Target, a CASTOR ACT domain-containing protein (possibly a single domain of it): MARMTLAVHSQLYSIHSFSPDASIAAEIFQQDMFFVGKTKDELSVVVPAELNLDSLEEESNWRCIEVIGPLGFSMTGILASVSGALADADISIFAISTFDTDYILVKRDKLSKAIIALKKKNYQITEY

Starting binder, a 112-residue nanobody: EVQLVESGGGLVQAGGSLRLSCVASGIIFSNAMRAWYRQPPGNERDWVATIKRTITVYADSVKGRFTVSRDNAKNTLYLQMNSLEPEDTATYYCWDNRYDIWGQGTLVTVSS

Co-folded model of the target and the binder:
């Protein structure tokens, strides 16, 4: 049975909230990783912590756990399983899914506990 | 058209080595996630190894014996298989995550 591998990013990330009508700064598109979610109510942006943005609200000190694989056939329930393991350990998350995979953000001070909880559920943990 | 073509399979004695290649054509993603799977005779496809950017990950059954790598200039994924065992006999497939496509496979037979 193949074990699922998760990779921990070395960087810190911040989550910003803007008015839904805010312009997206061009600098965001120069980052190696960022996420933008727009609804009628807000423009939400995840960026590396060193990028300063003039947002309405900011939550700092997030670390990212990326789902690596194996992926392919019938990869159902991966996010649910990972988030469930973290919920069982009382760890709050911010989850983002892309075309290729899932990204799970946890607060920096919870990362060690998160890694322990995930290893107990037979996840393999590696680092970028 | 996006295609994956495996090659390098064949008959080898236990303890031997083989190197498989998977050439992709059509679209190139230099850091795209790609993987090797294998299908033993009469069984389901099993995951073997994955590469994404600098990360390589292996199934427990092949760890330490197999190495996945790629040459982005040649758009080619490799699987170096050492210390082959009869249990490694299978059709080996490469897979591209972005397009969810498979090659046609290359047969590896490891004789005792």
């Amino acid at each position: 049975m193949a074990r699922m591998t998760l990779a921990v990013h070395s960087q810190l990330y911040s989550i910003h909230s803007f008015s839904p009508d805010a312009s997206i700064a061009a600098e965001i598109f120069q980052q190696d990783m960022f996420f933008v979610g727009k609804t009628k109510d807000e423009l939400s942006v995840v960026v590396p912590a060193e990028l300063n943005l003039d947002s309405l609200e900011e939550e700092s000190n997030w670390r990212c756990i990326e789902v690596i694989g194996p992926l392919g056939f019938s990869m159902t329930g991966i996010l649910a399983s990972v988030s469930g393991a973290l919920a069982d350990a009382d760890i709050s998350i911010f989850a983002i899914s892309t075309f290729d995979t899932d990204y799970i953000l946890v607060k920096r001070d919870k990362l060690s506990k998160a890694i322990i909880a995930l290893k107990k559920k037979n996840y393999q943990i590696t680092e970028y | 058209e996006v295609q994956l073509v495996e090659s390098g399979g064949g008959l080898v004695q236990a303890g031997g080595s083989l190197r498989l290649s998977c050439v992709a054509s059509g679209i190139i993603f230099s850091n795209a996630m790609r993987a090797w799977y294998r299908q033993p005779p009469g069984n389901e496809r099993d995951w073997v190894a994955t590469i994404k950017r600098t990360i390589t990950v292996y199934a427990d059954s092949v760890k330490g014996r197999f190495t996945v790598s790629r040459d982005n200039a040649k758009n080619t994924l490799y699987l170096q298989m050492n210390s082959l065992e009869p249990e490694d006999t299978a059709t080996y497939y490469c897979w591209d995550n972005r397009y969810d496509i498979w090659g046609q496979g290359t047969l590896v037979t490891v004789s005792s």

The target site combines strand residues, including T5, A7, E66, I68, G69 and T126, with loop residues, including P70, L71, G72, F73, F99, D100 and Y128. The nanobody's CDR2 faces the strands and Y128, its CDR3 meets G72, F99 and D100, and its CDR1 and framework lie against the P70–F73 loop. Numbering is sequential along each chain and follows no antibody scheme.

All structures and binding effects here are model predictions, not experimental findings. Each candidate is built from and compared with the parent sequence, meaning the best design up to that point.

## Candidate 1: V57I

Computed against the parent sequence, V57I in CDR2 is positive for binding. Valine contacts only target T5, while isoleucine, one carbon longer, also reaches G69. Glycine leaves the backbone exposed, and the extra carbon probably covers that surface. V57I is carried forward.

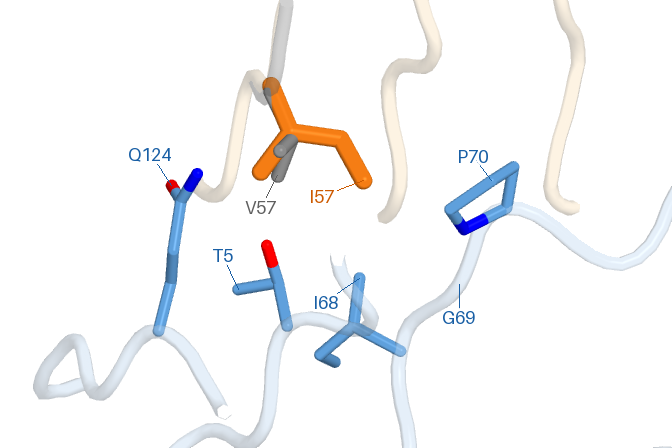
V57I near target T5, I68 and G69, with the old side chain gray, the new one orange and target residues blue. These views use one predicted model apiece and draw its polar contacts as dashes; the text goes by what most predictions agree on, which may be fewer bonds.

## Candidate 2: I57L and W95E

The expectation is that I57L with W95E in CDR3 leaves binding about unchanged. Leucine keeps target T5 but loses G69, and glutamate keeps G72 but loses L71. Binder M33 also leaves L71, while N97 picks it up, and binder R34 and K52 gain salt bridges to target D100. Gains may offset losses, though the two mutations cannot be judged separately. Neither is kept.

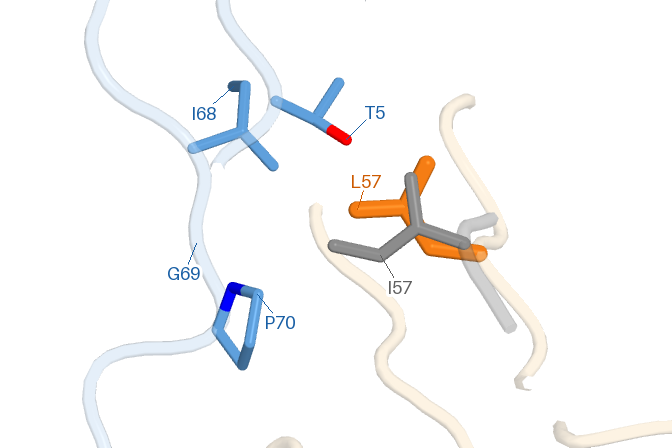
I57L with target T5, I68, G69 and P70.

## Candidate 3: T54E

Once T54E is made in CDR2, the predicted interaction with the target stays much as in the parent sequence. Threonine only grazes target Y128, and glutamate finds no lasting partner. The position seems peripheral enough to tolerate a charge without profiting from it. T54 stays.

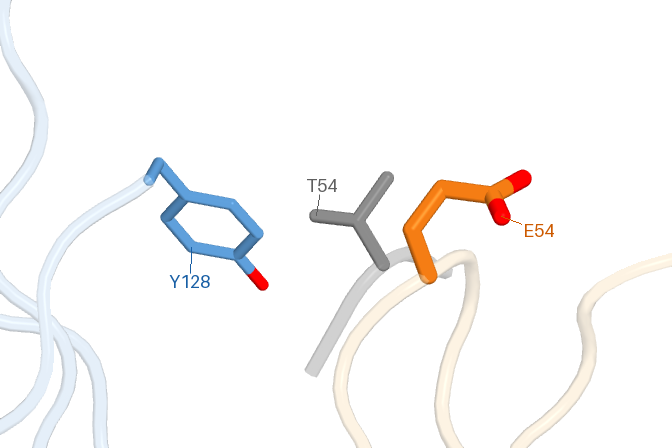
T54E beside target Y128.

## Candidate 4: K52H

Carrying K52H in CDR2, the nanobody is predicted to bind better than the parent sequence. Lysine's salt bridge to target E66 becomes a histidine hydrogen bond, and binder N97 now bonds to the backbone of D100. A compact, less flexible donor may suit E66 better than a long charged chain. K52H is carried forward.

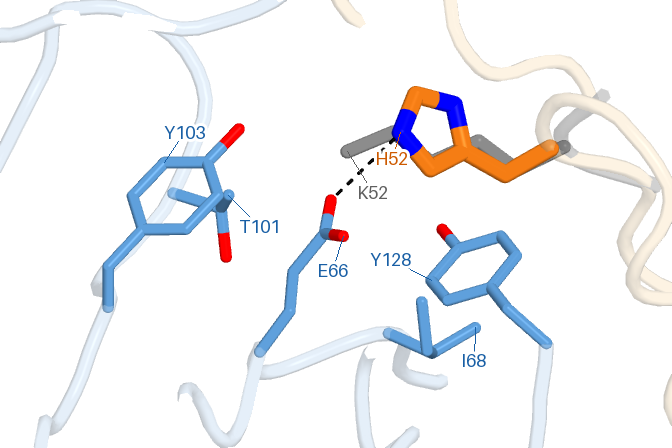
K52H with target E66, I68, Y103 and Y128.

## Candidate 5: T54I and R98W

With T54I and the CDR3 mutation R98W, the nanobody is expected to bind far less avidly. No reliable bound arrangement emerges, so the new contacts are unknown. In the parent sequence, T54 hardly meets the target, whereas R98 lies against F99 and pairs with D100. Tryptophan cannot supply that charge, a plausible cause that this double mutation does not isolate. Both are dropped.

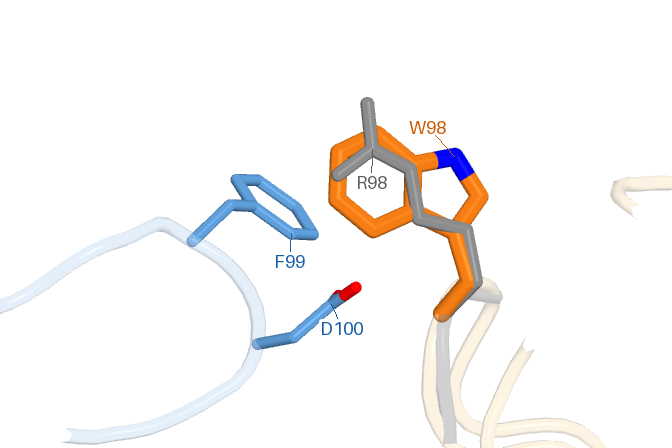
R98W near target F99 and D100, with the variant laid onto the earlier design's pose.

## Candidate 6: N97R

Modelled against the parent sequence, N97R in CDR3 is positive for binding. Asparagine offers just a hydrogen bond to the backbone of target D100. Arginine bonds to the backbones of both F99 and D100 and rests against L71, M75 and D100. Its long chain and multiple donors apparently let it engage both target loops at once. N97R is carried forward.

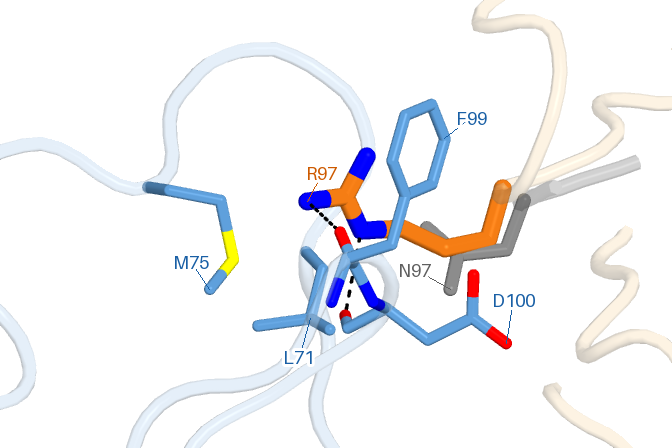
N97R among target L71, M75, F99 and D100.

## Candidate 7: W95L

The prediction is that W95L greatly weakens binding. Tryptophan covers target L71 and G72, while leucine holds on to neither. Binder Y37 loses contact with G72 and shifts its backbone hydrogen bond to L71, and R98 loses its salt bridge to D100. Leucine may leave this loop poorly supported, although size cannot be the whole explanation, since glutamate is tolerated here alongside I57L in candidate 2. W95 stays.

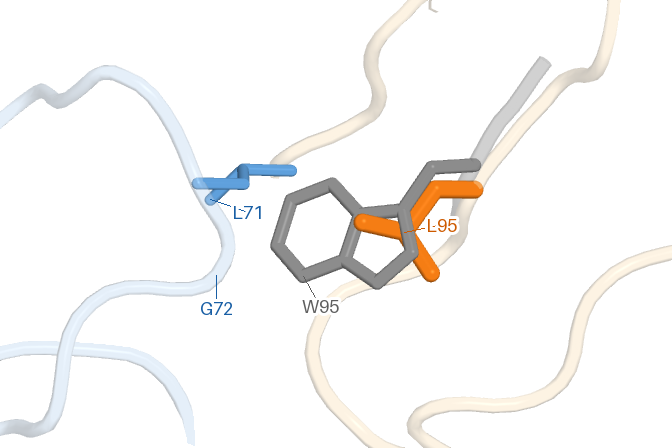
W95L facing target L71 and G72.

## Candidate 8: I55L and I57W

Once I55L and I57W are made in CDR2, the modelled interaction is severely undermined. The nanobody also sits differently on the target. Position 55 goes from contacting target I68, T126 and Y128 to Y128 alone. Position 57 keeps I68 but trades T5 and G69 for A7 and Y128. The two isoleucines seem to fit the strand surface in a way this bulkier pair cannot, though neither mutation can be blamed alone. Both are dropped.

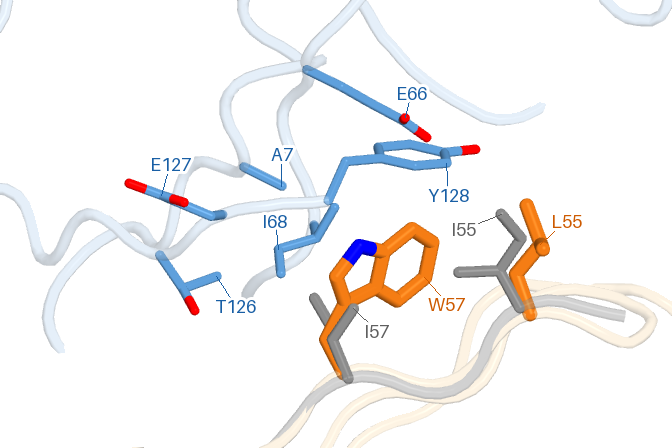
I57W and I55L near target A7, I68, T126 and Y128, with the old binder laid onto the new pose.

## Candidate 9: I57T

Carrying I57T, the nanobody is predicted to bind far worse than the parent sequence. Isoleucine spans target T5, I68 and G69, but threonine reaches only T5. It shares isoleucine's branching near the backbone, yet is shorter and polar, probably a poor match for this largely nonpolar patch. The mutation is not kept.

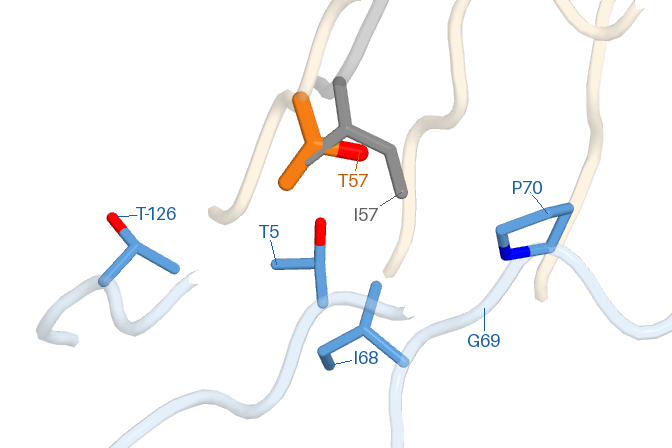
I57T with target T5, I68, G69 and T126.

## Candidate 10: I57V

With I57V, a return to the starting residue, the nanobody is expected to bind far less avidly. Valine also retains only target T5, and binder R53 loses its hydrogen bonds to target Y103 and Y128. Because valine is nonpolar, the shared problem with threonine appears to be short reach. I57 stays.

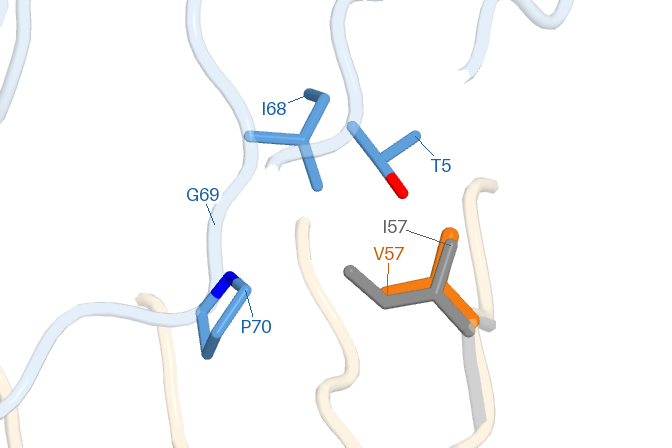
I57V with target T5, I68, G69 and P70.

## Candidate 11: R98Y

Computed against the parent sequence, R98Y is strongly negative for binding. Arginine's contact with target F99 and salt bridge to D100 give way to a glancing touch on each. Binder Y37 also loses target F73, and R53 loses its bond to Y103. This single mutation suggests that an aromatic ring cannot replace a flexible positive side chain here. R98 stays.

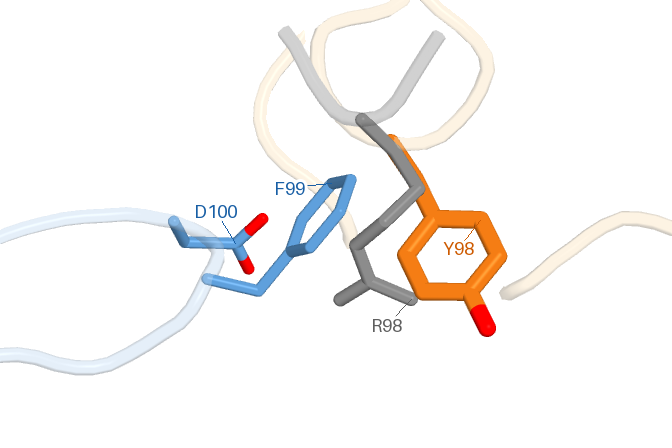
R98Y beside target F99 and D100.

## Candidate 12: R97S

The expectation is that R97S sharply weakens binding. Serine merely brushes target D100, giving up arginine's contacts with L71 and M75 and both backbone hydrogen bonds. It can donate a hydrogen bond but is probably too short to reach these partners. The mutation is dropped.

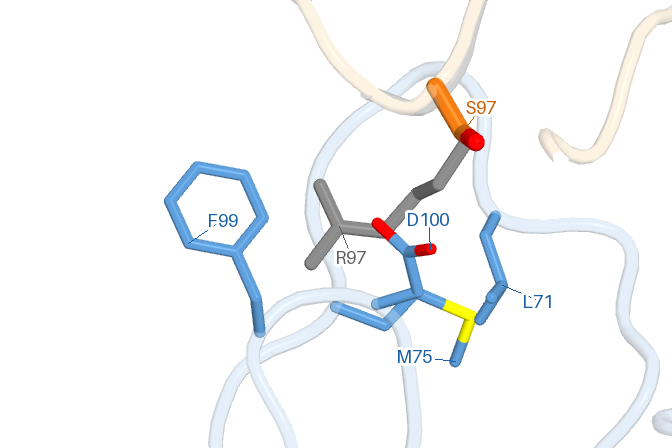
R97S with target L71, M75, F99 and D100.

## Candidate 13: R97Y

Once R97Y is made, the predicted interaction is badly undermined. The complex cannot be modelled with confidence, so no new contacts explain the result. A rigid ring with one hydroxyl presumably cannot reproduce arginine's path past target L71 and M75 to the F99–D100 backbone. R97 stays.

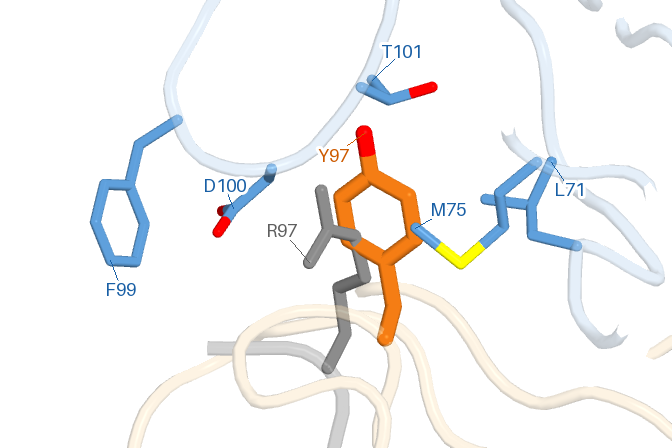
R97Y with target L71, M75, F99, D100 and T101.

## Candidate 14: A32T and R53Q

Carrying A32T in CDR1 and R53Q in CDR2, the nanobody is predicted to bind better than the parent sequence. Position 32 has no persistent target contact before or after. Glutamine at 53 still lies against target Y128, but arginine's salt bridge to E66 and hydrogen bonds to Y103 and Y128 are gone. Binder R98 gains closer contact with D100. These changes do not readily explain the gain, and neither mutation can be credited alone. Both are carried forward.

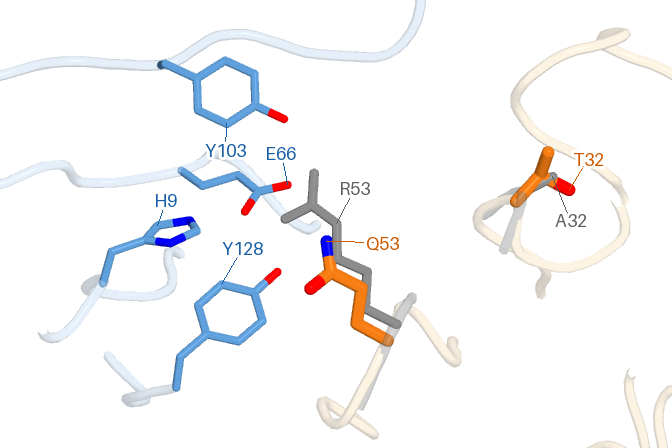
R53Q and A32T with target E66, Y103 and Y128.

## Candidate 15: M33A

With M33A in CDR1, the nanobody is expected to bind far less avidly. Methionine touches both target I68 and L71, whereas alanine keeps no stable contact. Binder I57 also loses I68, and R98 loses its close fit against D100. Methionine likely fills a nonpolar space between strand and loop, steadying other contacts as well. M33 stays.

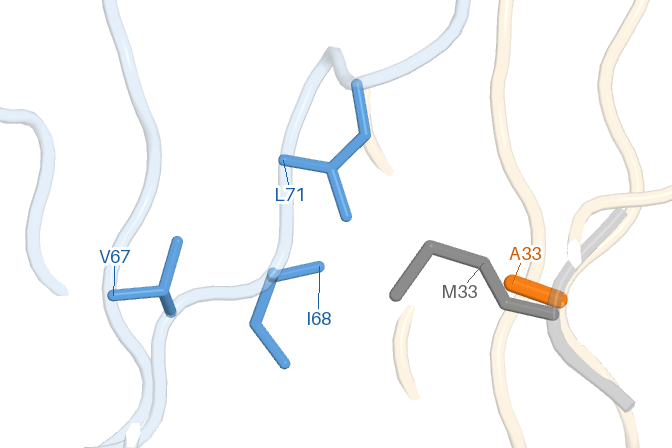
M33A with target V67, I68 and L71.

## Candidate 16: H52Y

Modelled against the parent sequence, H52Y is strongly negative for binding. Tyrosine contacts target I68 in place of histidine's hydrogen bond to E66, and binder R98 again loosens against D100. Lysine and histidine both engage E66, so the larger ring probably misplaces its donor, and the added nonpolar contact does not compensate. H52 stays.

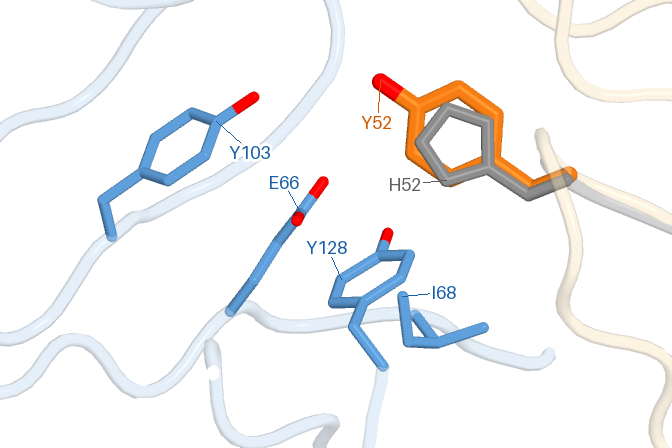
H52Y with target E66, I68, Y103 and Y128.

## The resulting design

The best design overall is candidate 14, with A32T, K52H, R53Q, V57I and N97R relative to the start: EVQLVESGGGLVQAGGSLRLSCVASGIIFSNTMRAWYRQPPGNERDWVATIHQTITIYADSVKGRFTVSRDNAKNTLYLQMNSLEPEDTATYYCWDRRYDIWGQGTLVTVSS

It is predicted to bind far better than the starting nanobody, with moderate confidence in the modelled interface.

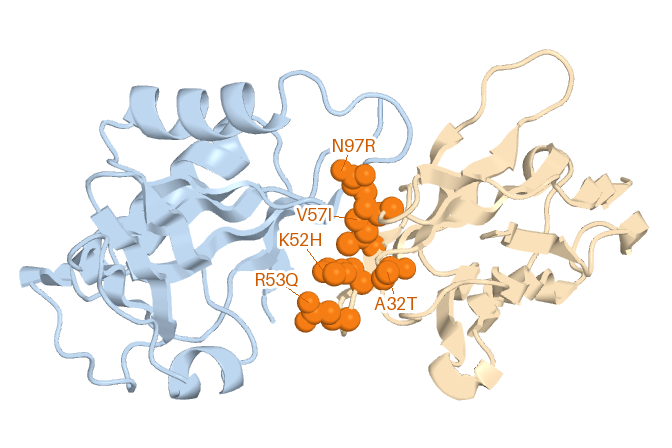
The whole final complex, with the target pale blue, the binder pale orange and side chains that differ from the start as orange spheres.

## What the target wants

On the strand surface, the predictions favor well-fitted nonpolar side chains: binder I57 across target T5, I68 and G69, I55 against A7, I68, T126 and Y128, and M33 linking I68 to L71. At target E66 they favor a compact hydrogen bond donor, H52. At the F99–D100 loop they favor two arginines, R97 for the backbone and R98 for the D100 salt bridge.

The target's P70–F73 loop is covered by binder W95 and by framework Y37, R45, W47 and W102, although these framework residues are untested. Position 54 tolerates glutamate, and T32 with Q53 is supported only as a pair.

The predictions argue against shortening positions 33, 57 or 97, against tyrosine at 52, 97 or 98, and against leucine at 95. The pairs T54I with R98W and I55L with I57W are likewise disfavored.